# Side-chain changes in an antibody Fv modelled against a DUF4314 protein

The target was a DUF4314 domain-containing protein from Bacillota: MKLPSKEKLEYLRSFYARGRIVVLGEMKDAQAPPPGTYGEIQGVDDAGNILVRWDNGSCLSLILDVDTFFIVKHRPEDIGK

The starting Fv, numbered sequentially along each chain (heavy H:, light L:, target residues unprefixed), was: VH: QVQLQESGPGLVKPSETLSLTCTVSGFSISSYFWHWVRQAPGKGLEWLGVILYTGTAYYNTPFTSRLTISVDTSKNQFSLKLSSVTAADTAVYYCARMGQGPLEHWGQGTLVTVSS VL: EIVLTQSPDFQSVTPKEKVTITCRASQSVISNLHWYQQKPDQSPKLLIKHASTLESGIPSRFSGSGSGTDFTLTINSLEAEDAATYYCQQGVTEHFTFGQGTKLEIK

Computed backbone of the complex, before any changes:
């Protein structure tokens, strides 16, 4: 796997900023959270993977262009708060 | 091969509920994100909403009060209900499967006309 | 919300010439910008994903470029079968949007 450039990493880190909420679609890992699990982005590592704290306790990273996910403004239970 | 097929009534009376079903074949609906998009005659594409197989849905803001998207995993289908329709809701309705941002697979579309 | 504005709305084009269509986002979408082709009475077909990645099975005369707010779809040697309407789309967030479309017709 080729490492992203410094410029690309700065761009990714700006977009996948700490605190953004994601919902998982599919991750090909035996330890993956169930589809539909919410998580909070913690940052982007030097390989360009998205660091996530999943609500089920998992800390598995999202791999861009491989894993399926969706960035949301808030969790469903936070709507109407 | 992933295939999506829209079905439902092609004619709906004003103020009634438009109801459509998308049948997915060649792939399990129990993963990925599933979308509805519509296109009024001669107009552009308009995103309506998305659902995950668990039943969690997100809607385009103008439709939050009228639109419900649901899923039936036992039938490998997801559905759309749009209440209180008017002539402005006349459109071709498409179902689609999302990849990592793009809508990679589309149904053929079904025209729904809202008319007395 | 993110508004995508395409240019031009319509263009009459000559085969074998280079065609350029632009899409401008009201705020940065990084590279989360996708292009679709829609022929009359057909569903849209994905051409380009993530600004510049060609979808499998799409002819190499199609290419995409740009990042941030300004994006371009290029057809380097137009063929008659490329007469269609083209849409850009952003969709990483819960509020997906499409551009208004660019219609290409053959002279």
């Amino acid at each position: 796997m080729k490492l992203p450039s410094k410029e690309k990493l700065e761009y990714l880190r700006s977009f996948y900023a700490r605190g953004r909420i994601v919902v998982l679609g599919e991750m090909k890992d035996a330890q993956a959270p169930p589809p539909g699990t919410y998580g909070e982005i913690q940052g982007v590592d030097d390989a360009g993977n998205i660091l996530v704290r999943w609500d089920n306790g998992s800390c598995l990273s999202l791999i861009l262009d491989v894993d399926t996910f969706f960035i949301v403004k808030h969790r469903p239970e936070d709507i109407g708060k | 091969q992933v295939q999506l097929q829209e079905s439902g009534p092609g004619l709906v009376k004003p103020s009634e509920t438009l109801s459509l079903t998308c049948t997915v074949s060649g792939f399990s609906i129990s993963s990925y994100f599933w979308h509805w998009v519509r296109q009024a005659p001669g107009k552009g594409l308009e995103w309506l909403g998305v659902i995950l197989y668990t039943g969690t849905a997100y809607y385009n803001t103008p439709f939050t009060s009228r639109l419900t998207i649901s899923v039936d995993t036992s039938k490998n289908q997801f559905s759309l209900k749009l209440s209180s329709v008017t002539a402005a809701d006349t459109a071709v309705y498409y179902c689609a499967r999302m990849g990592q941002g793009p809508l990679e697979h589309w149904g053929q579309g079904t025209l729904v006309t809202v008319s007395s | 919300e993110i508004v995508l504005t395409q240019s031009p709305d319509f263009q009459s084009v000559t085969p074998k010439e280079k065609v350029t269509i632009t899409c401008r986002a009201s705020q940065s979408v990084i590279s989360n910008l996708h292009w679709y082709q829609q022929k009359p009475d057909q569903s849209p077909k994905l051409l380009i994903k993530h600004a510049s990645t060609l979808e499998s099975g799409i002819p190499s005369r199609f290419s995409g470029s740009g990042s941030g707010t300004d994006f371009t779809l290029t057809i380097n040697s137009l063929e008659a079968e490329d007469a269609a309407t083209y849409y850009c789309q952003q969709g990483v967030t819960e509020h997906f949007t499409f551009g208004q479309g660019t219609k290409l017709e053959i002279k």

All structures and effects on binding were predicted by computation, not measured.

1. The first candidate combined H:L52->W, H:Y58->V and L:I30->V. Originally, H:L52 touched G36, H:Y58 hydrogen-bonded to Y38 and lay against F70 and V72, and L:I30 touched F15. Predicted binding paralleled that of the starting design, which remained the reference. The tryptophan added V23, P35 and a hydrogen bond to the L24 backbone, while H:V58 kept only V72 and L:V30 still met F15. Gains and losses may have cancelled.

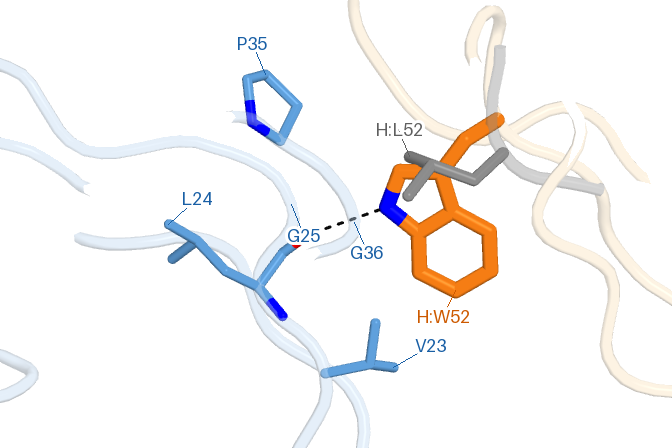
H:L52->W beside V23, L24, P35 and G36, with the old side chain gray, the new one orange and target residues blue. Only one of the repeated predictions is pictured each time, with dashes for its possible hydrogen bonds; the text counts only contacts that most of the models share.

2. Next came H:S31->D, H:F33->Y and L:F96->Y. H:S31 had grazed E26, H:F33 had nestled against V23, L24, G25, T68, F69 and F70, and L:F96 had touched F70. This sequence was predicted to bind far more loosely. No reliable pose emerged to explain why, although the two added hydroxyls may have been costly to bury near F70.

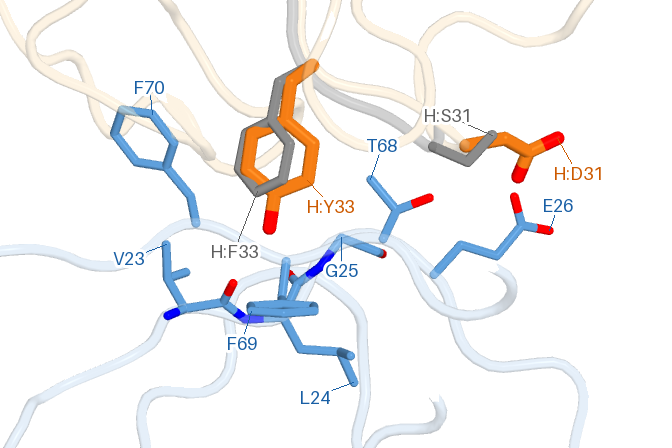
H:F33->Y and H:S31->D laid onto the reference pose, near V23, G25, E26 and F70.

3. This candidate carried H:F33->M, L:S31->A and L:V92->Y. H:F33 occupied the patch between V23 and F70, L:S31 had no consistent partner, and L:V92 touched F15 and shared a backbone hydrogen bond with I71. Under these changes, predicted affinity went down. The complex could not be modelled with confidence, and no single change could be blamed.

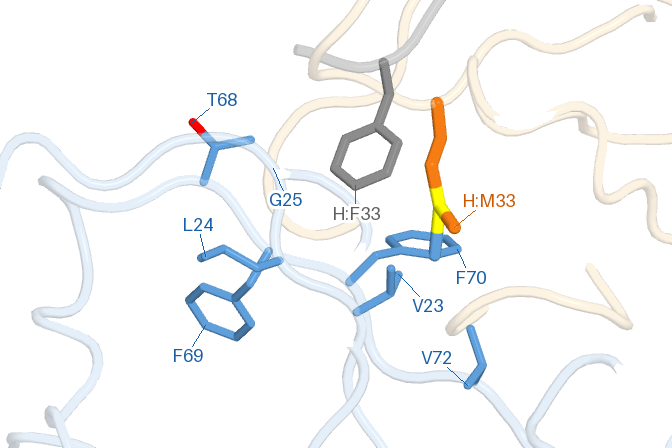
H:F33->M with V23, L24, G25, T68 and F70.

4. The change L:N32->I replaced a CDR-L1 asparagine that only brushed F15 and Y16. Were the binder to adopt it, the expected result would be improved binding. The isoleucine reached L64, probably giving that hydrophobic residue a better partner than a polar amide. Although contacts from H:V50 to F70 and L:E94 to K73 disappeared, this candidate became the reference.

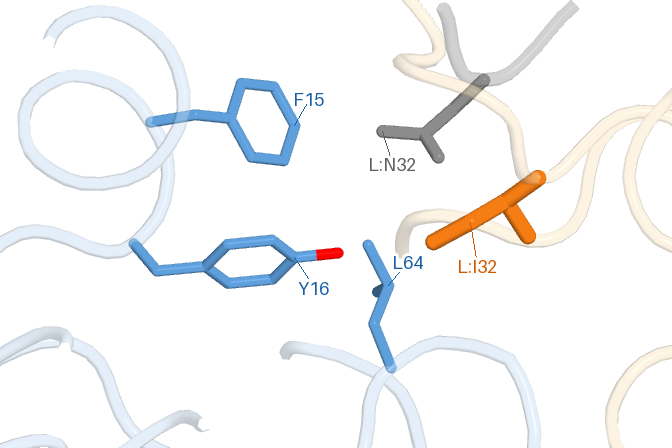
L:N32->I beside F15, Y16 and L64.

5. The change L:I30->G removed a side chain that now rested against Y11, F15 and Y16. For this variant, computed affinity declined. The glycine backbone hydrogen-bonded to Y11 and H:V50 regained F70, but neither apparently made up for uncovering three aromatic rings.

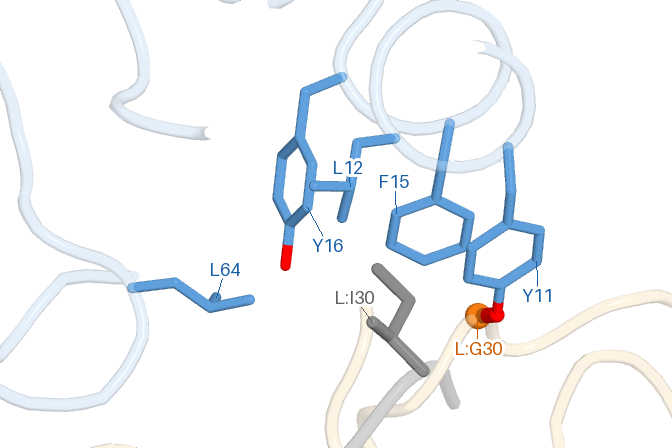
L:I30->G among Y11, F15, Y16 and L64.

6. With L:I32->V, the side chain touching L64 was shortened by one carbon. Predicted binding went down. Valine only skimmed Y16 and no longer met L64, suggesting that reach mattered here as well as hydrophobicity.

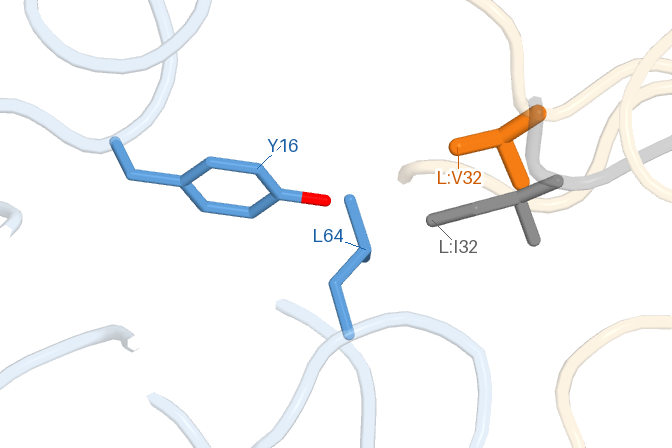
L:I32->V with Y16 and L64.

7. The change L:I32->A cut the same partner of L64 back to a methyl group. In modelled binding, this variant underperformed the reference. Alanine made no lasting contact, again pointing to a need for reach. Elsewhere, F70 lost H:Y58 and gained H:V50.

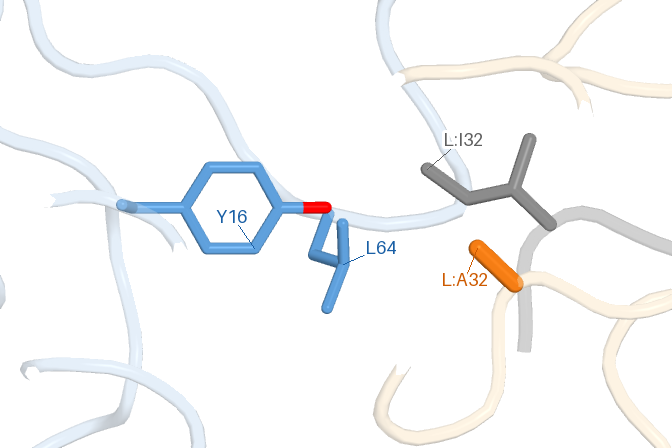
L:I32->A with Y16 and L64.

8. In CDR-L3, L:E94->Y replaced a glutamate that touched F70 and V72, paired backbones with I71 and hydrogen-bonded to the K73 backbone. The resulting sequence was predicted to bind more loosely. Tyrosine kept F70 and V72 but neither hydrogen bond, and L:V92 also lost its bond to I71. The bulky ring may have pushed the loop off the target's strand.

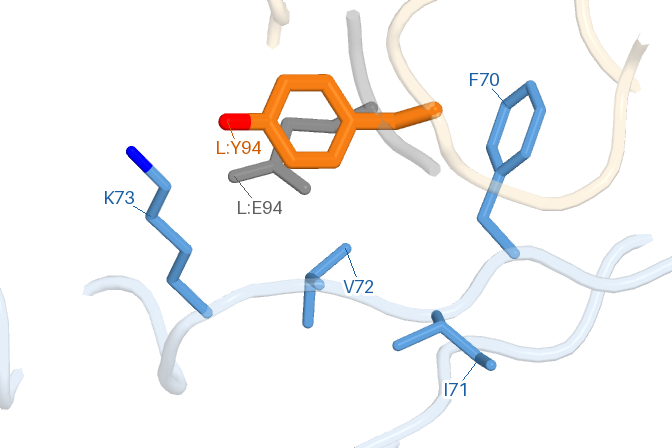
L:E94->Y along F70, I71, V72 and K73.

9. This candidate joined H:Y32->F, H:F33->W and L:I32->L. H:Y32 had hydrogen-bonded to E26, H:F33 had covered V23, L24, G25, T68 and F70, and L:I32 had met L64. Under these changes, computed affinity fell. Lacking the hydroxyl, H:F32 merely grazed E26; H:W33 kept only V23, G25 and F70; and L:L32, branched differently from isoleucine, missed L64. L:E94 also lost its bond to K73. Any of these losses could have contributed.

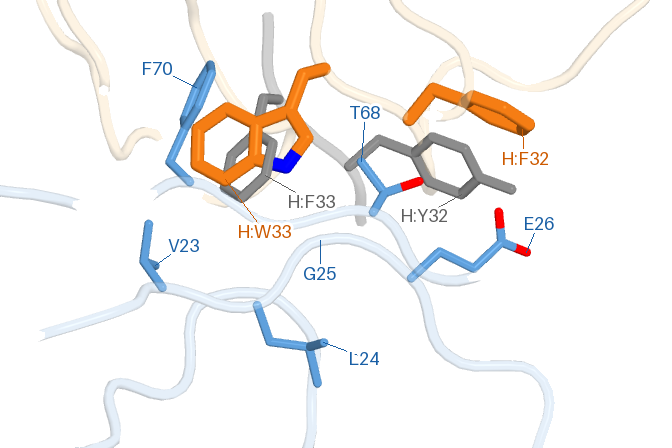
H:F33->W and H:Y32->F near V23, G25, E26 and F70.

10. Next were H:Y32->W, L:V92->Y and L:F96->R, whose old residues engaged E26, F15 and I71, and F70, respectively. Were the binder to take them on, the predicted result would be a loss of binding. H:W32 kept the E26 bond and added T68, while L:Y92 kept F15 but traded the I71 bond for one to R20. L:R96 still lay against F70. Losing the backbone pairing, or placing a charge on this hydrophobic patch, may have outweighed the gains.

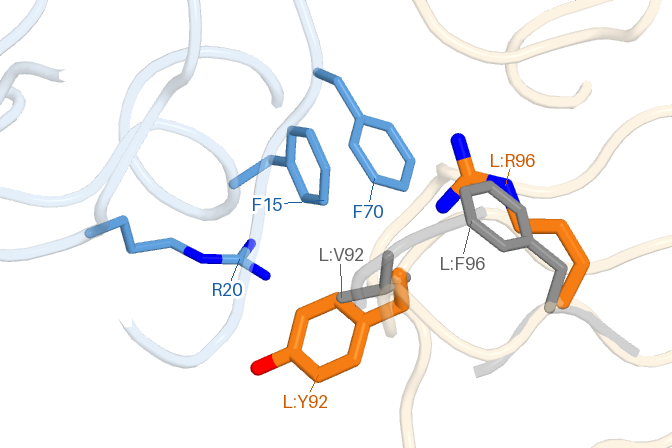
L:V92->Y and L:F96->R near F15, R20 and F70, with the old binder laid onto the new pose.

11. The change L:I30->V, now made alone, trimmed the isoleucine lying against Y11, F15 and Y16. For this variant, predicted affinity improved, and it became the reference. Valine retained all three rings and added L64. Taken with the glycine result, this suggested a site that needed a hydrophobic side chain but fitted a compact one best. In candidate 1, the accompanying changes or the absence of L:I32 may have hidden the benefit.

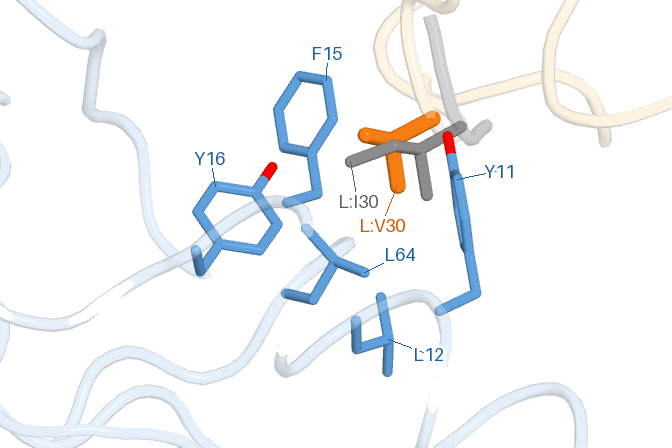
L:I30->V among Y11, F15, Y16 and L64.

12. This candidate combined H:S31->G, H:F33->W and H:G99->S. H:S31 had brushed P35, H:F33 had touched V23, L24, G25 and F70, and the H:G99 backbone had hydrogen-bonded to T68. Predicted binding went up, and all three changes entered the reference. H:W33 lay against V23 and G25 and hydrogen-bonded to the L24 and G25 backbones, while H:G31 and H:S99 only grazed P35 and E26, respectively. Elsewhere, H:L52 gained P35 and L:S28 gained F15, but H:Y58 left V72 and L:E94 lost both hydrogen bonds. The indole NH, a donor that phenylalanine lacks, plausibly helped. It made no such bonds in candidate 9, however, so its value probably depended on its neighbors.

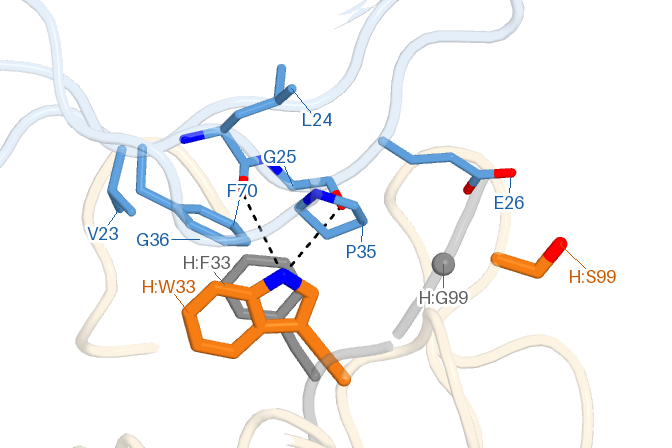
H:F33->W and H:G99->S near V23, L24, G25 and E26.

13. Then came H:M98->L, H:Q100->G and L:E94->A. H:M98 had touched T68 and F70, H:Q100 had bonded to E26 through its backbone, and L:E94 had retained only V72. This variant outperformed the reference in predicted binding and replaced it. H:L98 and H:G100 preserved their predecessors' contacts, and H:G100 needed no side chain to do so, while L:A94 met F70 instead of V72. The contacts did not clearly explain the gain, though shedding long, flexible side chains may have lowered the cost of ordering them.

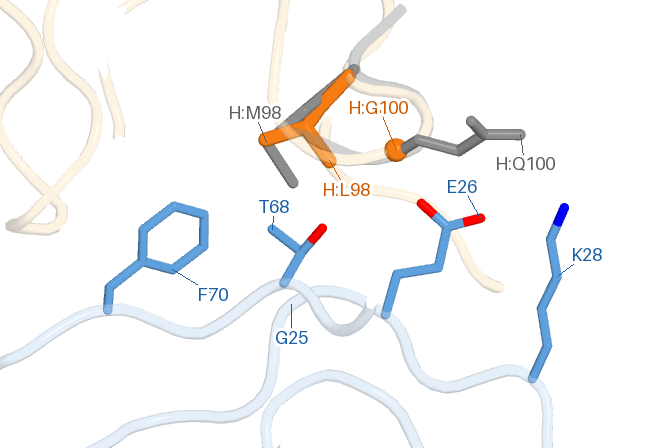
H:M98->L and H:Q100->G near E26, T68 and F70.

14. The change H:S30->R altered a CDR-H1 serine with no regular target partner. This sequence was predicted to bind about as tightly as the reference, which was kept. Arginine found no partner either, consistent with a position outside the interface.

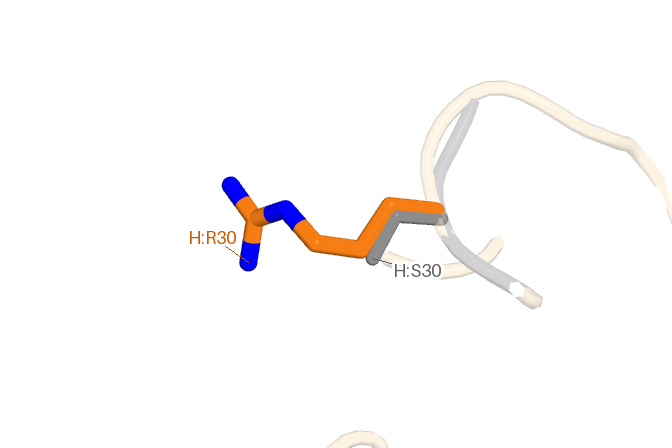
H:S30->R, with no target residue close enough to draw.

15. This candidate paired the reversions H:W33->F and H:G100->Q with L:V92->L. H:W33 had touched V23, G25 and F70 and bonded to the L24 and G25 backbones, H:G100 had bonded to E26, and L:V92 had engaged F15 and I71. Under these changes, predicted affinity dropped steeply. H:F33 lost V23 and both hydrogen bonds, the H:Q100 backbone bonded to T68 instead of E26, and L:L92 kept F15 without the I71 bond. The missing bonds to the target's backbone probably mattered, but the three effects could not be separated.

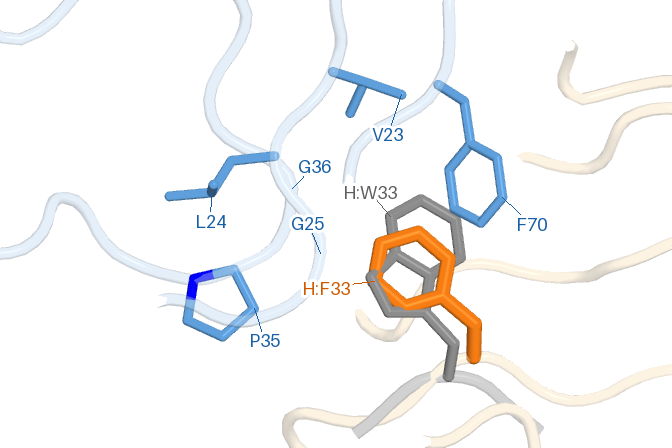
H:W33->F beside V23, L24, G25 and F70.

Candidate 13 was the best overall, with far better predicted binding than the start and a confidently modelled interface. It carried H:S31->G, H:F33->W, H:M98->L, H:G99->S, H:Q100->G, L:I30->V, L:N32->I and L:E94->A: VH: QVQLQESGPGLVKPSETLSLTCTVSGFSISGYWWHWVRQAPGKGLEWLGVILYTGTAYYNTPFTSRLTISVDTSKNQFSLKLSSVTAADTAVYYCARLSGGPLEHWGQGTLVTVSS VL: EIVLTQSPDFQSVTPKEKVTITCRASQSVVSILHWYQQKPDQSPKLLIKHASTLESGIPSRFSGSGSGTDFTLTINSLEAEDAATYYCQQGVTAHFTFGQGTKLEIK

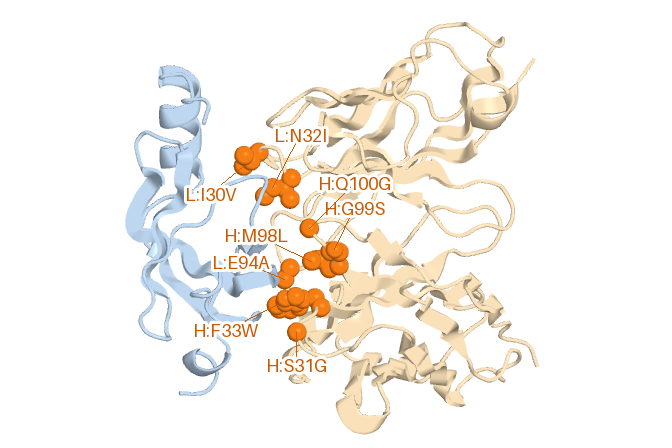
The final complex, with the target pale blue, the binder pale orange and side chains that differ from the start as orange spheres.

The predictions favored covering two hydrophobic patches on this target. The patch of Y11, F15, Y16 and L64 preferred precisely sized aliphatic residues, valine at L:30 and isoleucine at L:32, both supported by single changes. The patch around F70 took the rings of H:W33 and L:F96 and the aliphatic H:L98 and L:A94, although these choices were tested only in combinations. Hydrogen bonds completed the modelled interface, joining H:W33 to L24 and G25, H:Y58 to Y38, the H:G100 and H:G101 backbones to E26 and T68, L:V92 to I71, L:S28 to Y11, and L:S31 and L:H50 to D65. The predictions disfavored glycine at L:30, shorter side chains at L:32 and tyrosine at L:94, along with combinations that enlarged L:V92 or put polar groups at L:96.